Student: How does an antibody grip a surface crowded with arginines, whose charged tips sit on long, greasy stems, with a tryptophan among them? That is the problem posed by this site on a phage head closure protein from Azospirillum.

Target: MQRPSAGDLNRRAVIRRWQEFPDVVDGIDQSFPEVARVWSKVEPVGGGIYYGSVQTGNMVTHRITIRRRQDVTAEHVIDADGRRYRVKRSADLGTAREFTVLDVEELGGVP

Starting antibody Fv: VH: QVQLVQSGAEVKKPGSSVKVSCKASGGSFSPGDNEVSWVRQAPGQGLEWMGGIDIIYGDANYAQKFQGRVTITADESTSTAYMELSSLRSEDTAVYYCARLDPYGVMAVWGQGTTVTVSS VL: DIQMTQSPSSVSTSVGDRVTITCRASQDIYYFLAWYQQKPGKAPKLLIYDATKLESGVPSRFSGSGSGTDFTLTISTLQPEDFATYYCQQYDNISFTFGGGTKVDIK

Predicted structure:
């Protein structure tokens, strides 16, 4: 995996928490309150990573790189480039752990 | 509430450098609002973004026009950002503003401006 | 860099008029657009962020609309204190860019 630099993180991304709660009409209401805005790099994953993720039932379509933070989990989505991404897992990247890499599934367009 | 106070006006000769300071008062930088941008405005002209810095990480970004001539730095312990522009020319005569980004990434708080005059 | 094209460059108008200022981005910036007001000798002041959201303390006669590439600032009923220069600015890309400005003058 090639190590990113801070200059590669040049697109605005919005980190949101995925909240679900029952509604009056016997359903589930979802809300996505904003947690933070960060600079990001969004990349589609290669075919090997994608097919491996489908086989495990843990679909990953993209990789999002941001500055290091430890509060982004599978309870979050990332809005970037007009798309919404579900966070599947996160890991620190680099010897100095300068970046967080998010394996994400594209959910669709942001309304 | 939070204010940005910039260093005073400067008169410079072509070929020299200028360093402008921007100190946050009434608060300190914190995650989510730790970015400072530098914007200049020549007389009678529009606003021109020069670059910015994340005070906490120390990462600077520059407009392509100024790459190689501008250096933006910060001292987190004093809540102060600096912009240094080298190889000054007469067309660098302008008011130089610093602005603090809010958590949405917009320039919500602006310094008073620093007039830099470049003349021979 | 993302080019921001602002029009008109100036407008002569009267107190009470509706003023419409447009801003076009050279690529999709989604809703990451701000509007600023600047009076002579003063720093710019934030009016609108995220294309449509009013900054605290800004009068409701100011409104923003649009998304993607085309954006509009509207002053519904111009007041004497609204004679100023207005700028749009994108913050979708870290290399921020401003529009060229629109000067709103008294007729």
């Amino acid at each position: 995996m090639q190590r990113p630099s801070a200059g590669d993180l040049n697109r605005r991304a919005v980190i949101r928490r995925w909240q679900e709660f029952p509604d009056v009409v016997d359903g589930i209401d979802q809300s996505f309150p904003e947690v933070a805005r960060v600079w990001s790099k969004v990349e589609p994953v290669g075919g090997g990573i994608y097919y491996g993720s489908v086989q495990t039932g843990n679909m990953v379509t993209h990789r999002i790189t941001i500055r290091r933070r430890q509060d982004v989990t599978a309870e979050h989505v990332i809005d970037a480039d007009g798309r919404r991404y579900r966070v599947k897992r996160s890991a620190d990247l680099g010897t100095a752990r300068e970046f967080t890499v998010l394996d994400v599934e594209e959910l669709g367009g942001v309304p | 509430q939070v204010q940005l106070v910039q260093s005073g006006a400067e008169v410079k000769k072509p070929g020299s450098s200028v360093k402008v300071s921007c100190k946050a008062s009434g608060g300190s930088f914190s995650p989510g609002d730790n970015e400072v941008s530098w914007v200049r405005q020549a007389p009678g002209q529009g606003l021109e973004w020069m670059g910015g810095i994340d005070i906490i990480y120390g990462d600077a970004n520059y407009a392509q026009k100024f790459q190689g001539r501008v250096t933006i730095t910060a001292d987190e312990s004093t809540s102060t950002a600096y912009m240094e522009l080298s190889s000054l020319r007469s067309e660098d005569t302008a008011v130089y503003y610093c602005a603090r980004l809010d958590p949405y990434g917009v320039m919500a708080v602006w310094g008073q401006g620093t007039t830099v005059t470049v003349s021979s | 860099d993302i080019q921001m094209t602002q029009s008109p460059s100036s407008v002569s108008t009267s107190v009470g008029d509706r003023v419409t200022i447009t801003c076009r981005a050279s690529q999709d910036i989604y809703y990451f657009l701000a509007w600023y007001q600047q009076k002579p000798g003063k720093a710019p002041k934030l009016l609108i962020y995220d294309a449509t959201k009013l900054e605290s303390g800004v009068p409701s006669r100011f409104s923003g609309s649009g998304s993607g590439t085309d954006f509009t600032l509207t002053i519904s009923t111009l007041q004497p204190e609204d004679f100023a220069t207005y700028y749009c600015q994108q913050y979708d890309n870290i290399s921020f860019t401003f529009g060229g400005g629109t000067k709103v003058d008294i007729k």

Tutor: Every structure and binding verdict here comes from computation, not experiment. Numbering runs sequentially along each chain.

At the start, heavy-chain D59, light-chain D50 and light-chain D92 form salt bridges with target R67, R37 and R11, respectively. Target W39 hydrogen-bonds to heavy-chain E35 and rests against light-chain I94 and F96.

Student: Is light-chain F96W likely to be harmful to binding?

Tutor: Yes, likely very harmful. The phenylalanine lies against target W39, whereas the tryptophan variant has no reliable predicted pose. A larger ring may not fit there, though that is an inference. The starting design stays.

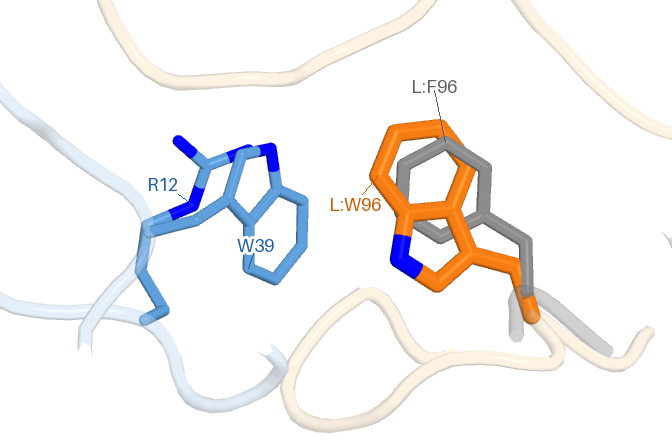
Light-chain F96W is overlaid on the earlier pose near target R12 and W39, with the old side chain gray, the new one orange and target residues blue. Here and below, any dashes link polar atoms that lie close in one sampled model; the discussion ignores those that don't recur across predictions.

Student: Is predicted binding gained or reduced with heavy-chain E35L+Y57E and light-chain Y31Q?

Tutor: Greatly reduced. Beforehand, heavy-chain E35 hydrogen-bonds to target W39, heavy-chain Y57 leans on target R67, and light-chain Y31 grazes the target. Leucine cannot make that hydrogen bond, but with three edits and no dependable pose, the cause stays open.

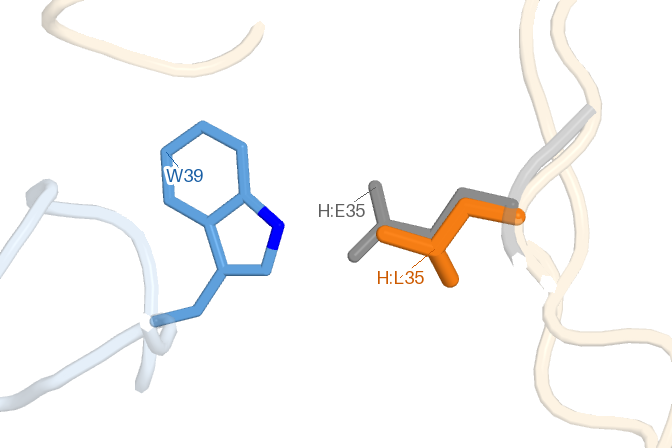
Heavy-chain E35L is overlaid on the earlier pose beside target W39.

Student: How does binding shift, if at all, with light-chain Y31R?

Tutor: It is predicted to shift sharply downward. The tyrosine brushes target V14, R16 and R37, while the arginine hydrogen-bonds to the backbone of target P111. Neighboring light-chain Y30 loses its hold on target D81 and meets target V110. A positive charge near two target arginines may push this loop into a poorer arrangement.

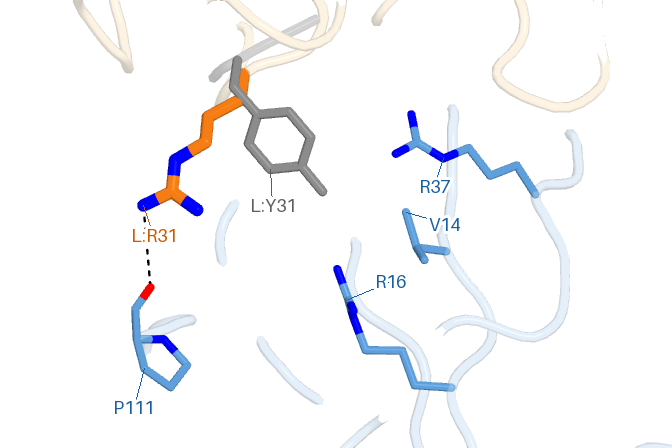
Light-chain Y31R is shown with target V14, R16, R37 and P111.

Student: Gain, loss or no change from light-chain D92L?

Tutor: A predicted gain. Leucine gives up the salt bridge to target R11 and lies against that residue instead, keeping the backbone hydrogen bond to target R12. Elsewhere, heavy-chain E35 gains a salt bridge to target R12, and light-chain F32 slips off target V14. Arginine's hydrocarbon stem apparently suits a nonpolar partner here. This becomes the best design so far.

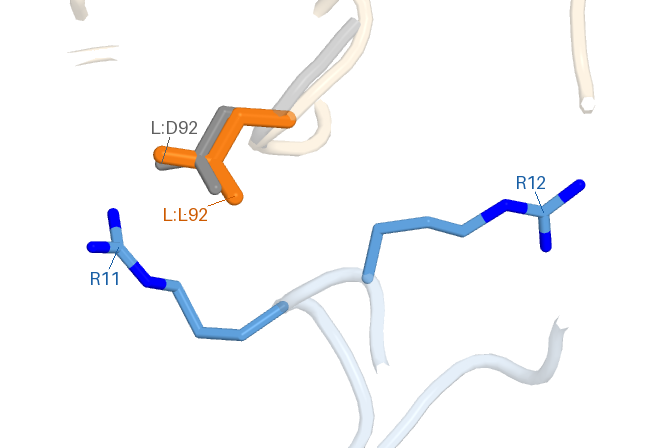
Light-chain D92L is shown with target R11 and R12.

Student: Would adding heavy-chain G32K+P103E and light-chain I29V be a gain or a loss?

Tutor: A computed gain. Heavy-chain 32 and light-chain 29 make no steady target contact before or after. At heavy-chain 103, proline grazes target R12 and R37, and glutamate grazes only R37. Light-chain F32 settles back onto target V14. These contacts cannot assign credit to any one edit, and all three join the best design so far.

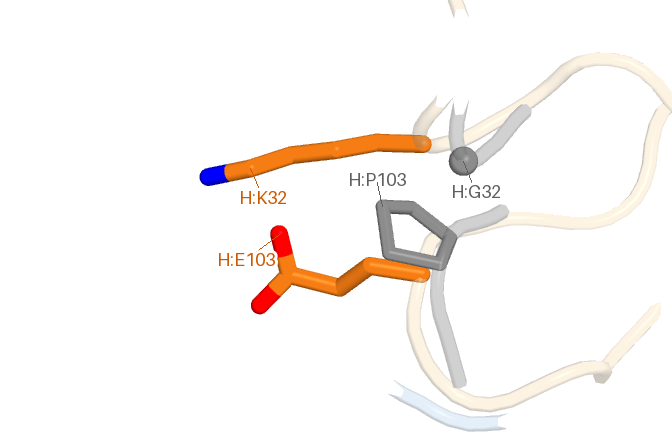
Heavy-chain P103E and G32K are shown, with no target residue close enough to draw.

Student: Is heavy-chain E103A likely to harm binding?

Tutor: Yes, likely harmful. Both residues only skim target R37, and light-chain N93 even gains a hydrogen bond to target R11, so the contacts do not explain it. Glutamate may offer longer-range attraction to this positive surface, and it stays.

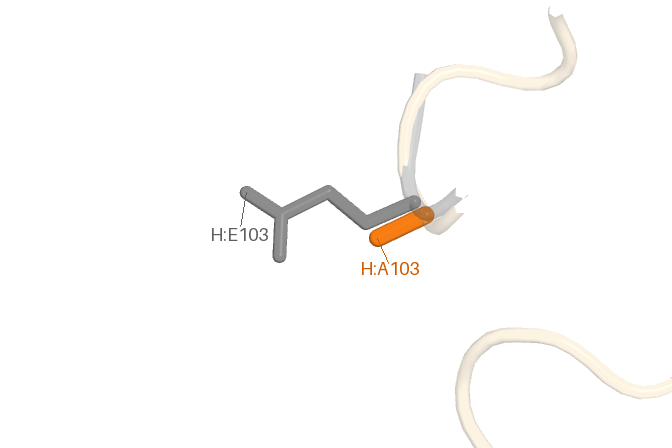
Heavy-chain E103A is shown, with no target residue close enough to draw.

Student: Is binding gained or reduced with light-chain N93Q?

Tutor: Neither; the prediction is about unchanged. Asparagine lightly touches target N10, R11 and W39, while the longer glutamine rests on R11 and hydrogen-bonds to it. Perhaps that bond only repays the cost of ordering a flexible side chain. The edit is not kept.

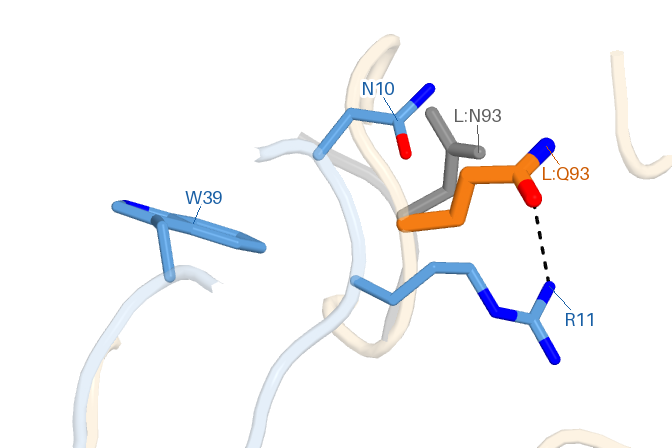
Light-chain N93Q is shown with target N10, R11 and W39.

Student: How does binding shift, if at all, with heavy-chain Y57A and light-chain I94Y+F96H?

Tutor: Modelled binding shifts far downward. Heavy-chain Y57 lies against target R67 and hydrogen-bonds to the backbone of target R68, whereas alanine scarcely reaches R67. Both light-chain replacements still meet target W39, and position 94 keeps its contacts with target N10. Losing the heavy-chain tyrosine is a plausible cause, but a poorer fit around W39 could also contribute.

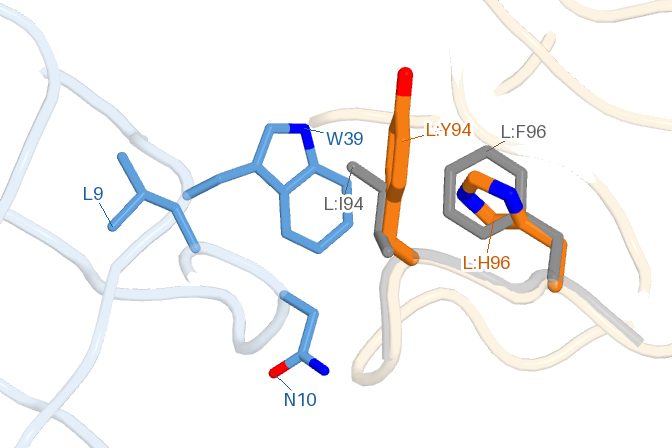
Light-chain I94Y+F96H is shown with target L9, N10 and W39.

Student: Gain, loss or no change from heavy-chain N61S?

Tutor: A predicted loss. Asparagine just reaches target G7, and the shorter serine has no steady target contact. Light-chain N93 gains a hydrogen bond to target R11. Such small changes leave the loss largely unexplained.

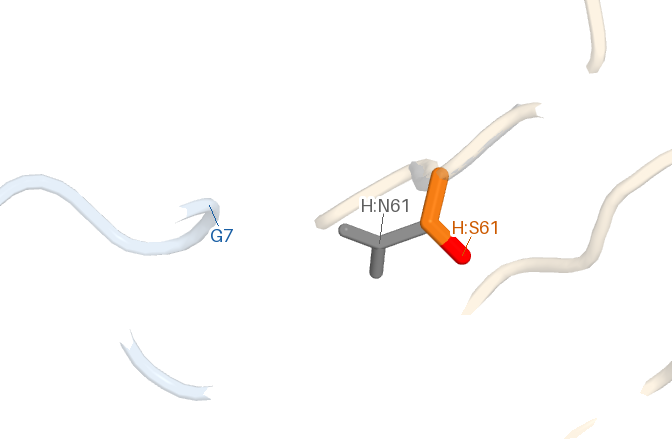
Heavy-chain N61S is shown with target G7.

Student: Would heavy-chain E103P+Y104D with light-chain L92D be a gain or a loss?

Tutor: A computed loss. Heavy-chain D104 retains the tyrosine's contacts with target R37 and adds a salt bridge, but sits near target E34. Light-chain D92 likewise bridges to target R11 while approaching target D81. Heavy-chain 103 still grazes R37, light-chain K53 comes near that arginine, and heavy-chain Y57 loses its bond to target R68. Repulsion between like charges may outweigh the new bridges, though no edit is isolated.

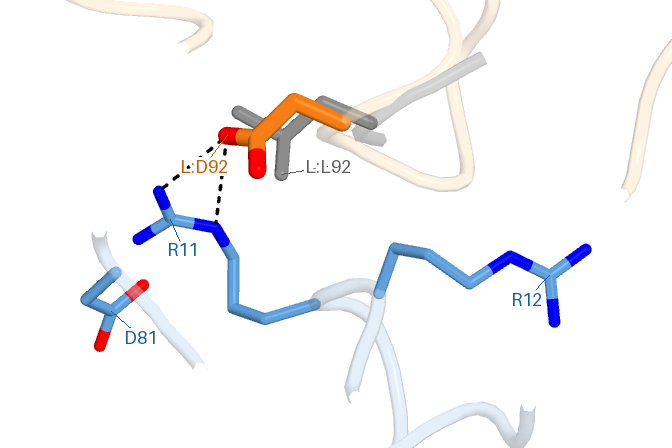
Light-chain L92D is shown with target R11, R12 and D81.

Student: Is heavy-chain G105W with light-chain F32W+L92E likely to be harmful?

Tutor: Yes, likely very harmful. Beforehand, heavy-chain G105 brushes target R12, light-chain F32 covers target R12 and V14, and light-chain L92 rests on target R11. The variant cannot be placed with confidence, so crowding around R12 and the loss of a nonpolar partner for R11 are only guesses.

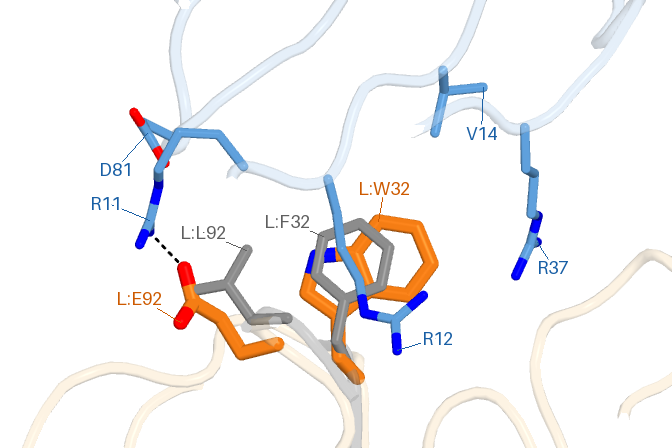
Light-chain F32W+L92E is overlaid on the earlier pose near target R11, R12, V14, R37 and D81.

Student: Is binding gained or reduced with light-chain L92I?

Tutor: Neither; it is expected to stay about level. Isoleucine preserves both the contact with target R11 and the backbone bond to target R12, suggesting that either branched hydrocarbon serves. Leucine stays.

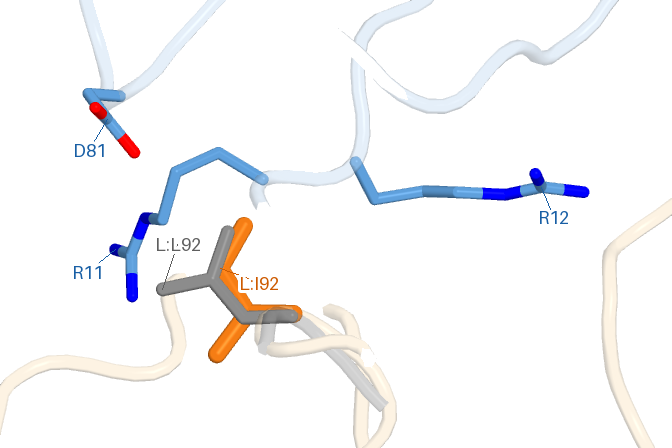
Light-chain L92I is shown with target R11, R12 and D81.

Student: How does binding shift, if at all, with light-chain F32L+Y91V+I94L?

Tutor: It shifts steeply downward in the prediction. At light-chain 32, firm contact with target R12 and V14 gives way to glancing contact with target R12 and R37. Light-chain 91 loses its faint touch on R37, while light-chain 94 keeps its contacts with target N10 and W39. Removing two aromatic rings may leave the arginines poorly covered, but the three effects cannot be separated.

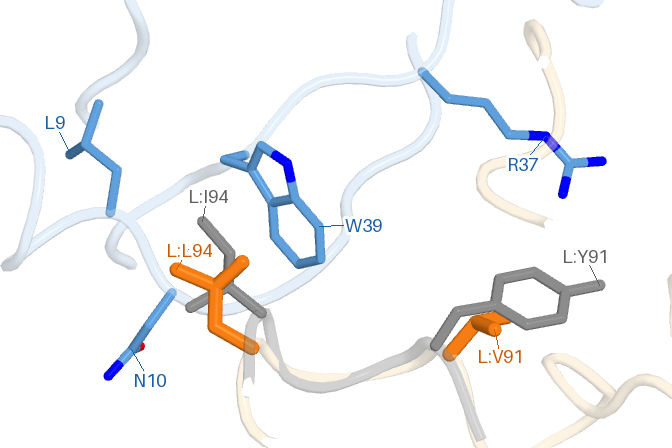
Light-chain Y91V+I94L is shown with target L9, N10, R37 and W39.

Student: Gain, loss or no change from light-chain N93S?

Tutor: Essentially no predicted change. Serine, like asparagine, only skims target N10, R11 and W39. Together with the glutamine result, this suggests tolerance for neutral polar side chains. Asparagine stays.

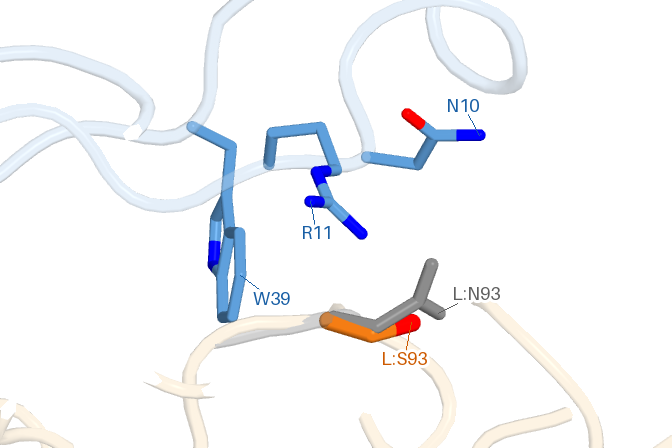
Light-chain N93S is shown with target N10, R11 and W39.

Student: Would heavy-chain E103P with light-chain F32Y+L92D be a gain or a loss?

Tutor: A large predicted loss, with no trustworthy pose. Two edits remove the glutamate near target R37 and the leucine on target R11. The third adds a hydroxyl to the ring lying on target R12 and V14. That hydroxyl may fit badly, but this trial does not test it alone.

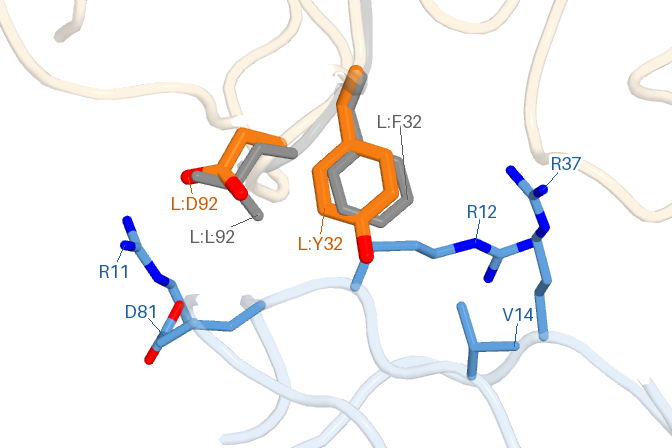
Light-chain F32Y+L92D is overlaid on the earlier pose near target R11, R12, V14, R37 and D81.

Student: Is light-chain F96L likely to be harmful?

Tutor: No, likely neutral. Leucine touches target W39 more lightly than phenylalanine does, at little apparent cost. Given the earlier tryptophan result, this position seems to accept a smaller hydrophobic group more readily than a larger one. Phenylalanine stays.

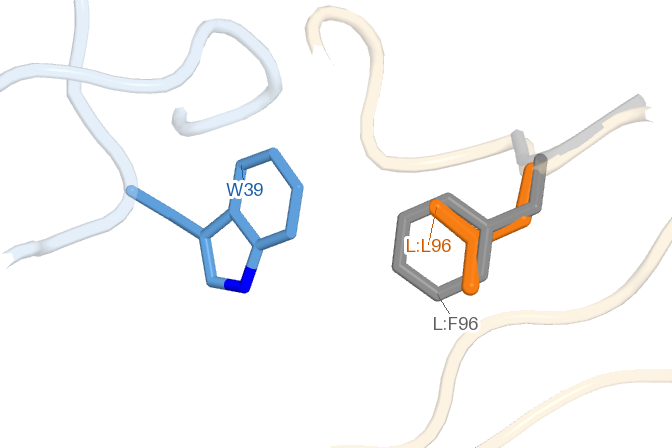
Light-chain F96L is shown with target W39.

Student: Which design is best overall?

Tutor: The one carrying heavy-chain G32K+P103E and light-chain I29V+D92L. It is predicted to bind far better than the start, with a confidently modelled interface.

Its sequence: VH: QVQLVQSGAEVKKPGSSVKVSCKASGGSFSPKDNEVSWVRQAPGQGLEWMGGIDIIYGDANYAQKFQGRVTITADESTSTAYMELSSLRSEDTAVYYCARLDEYGVMAVWGQGTTVTVSS VL: DIQMTQSPSSVSTSVGDRVTITCRASQDVYYFLAWYQQKPGKAPKLLIYDATKLESGVPSRFSGSGSGTDFTLTISTLQPEDFATYYCQQYLNISFTFGGGTKVDIK

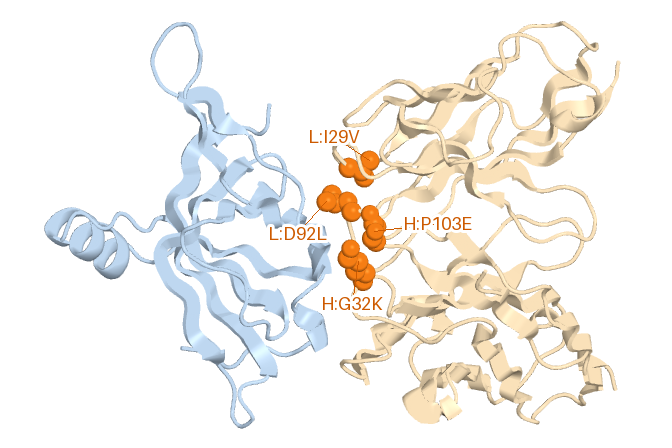
The final complex shows the target in pale blue and the binder in pale orange, with side chains that differ from the start as orange spheres.

Student: So what does this target want from a binder?

Tutor: The predictions favor meeting its arginines with both charge and nonpolar surface. Acids at heavy-chain 35, heavy-chain 59 and light-chain 50 pair with target R12, R67 and R37. The rings of light-chain F32, heavy-chain Y57 and heavy-chain Y104 lie against those same three. For target R11, leucine or isoleucine at light-chain 92 is favored over aspartate.

Target W39 is held by heavy-chain E35 and hydrophobic residues at light-chain 94 and 96. Backbone bonds from light-chain 92 and 94 anchor target R12 and N10, while light-chain Y30 covers target D81 and G82. Several of these positions are never varied alone, so their roles rest on the modelled structure. At the margins, the predictions favor keeping heavy-chain E103 and N61, and allow some freedom at light-chain 93.

They disfavor tryptophan at light-chain 96 and arginine at light-chain 31. Less certainly, because those edits come in groups, they also disfavor stripping away or enlarging the rings on the arginines, and placing acids beside target E34 or D81.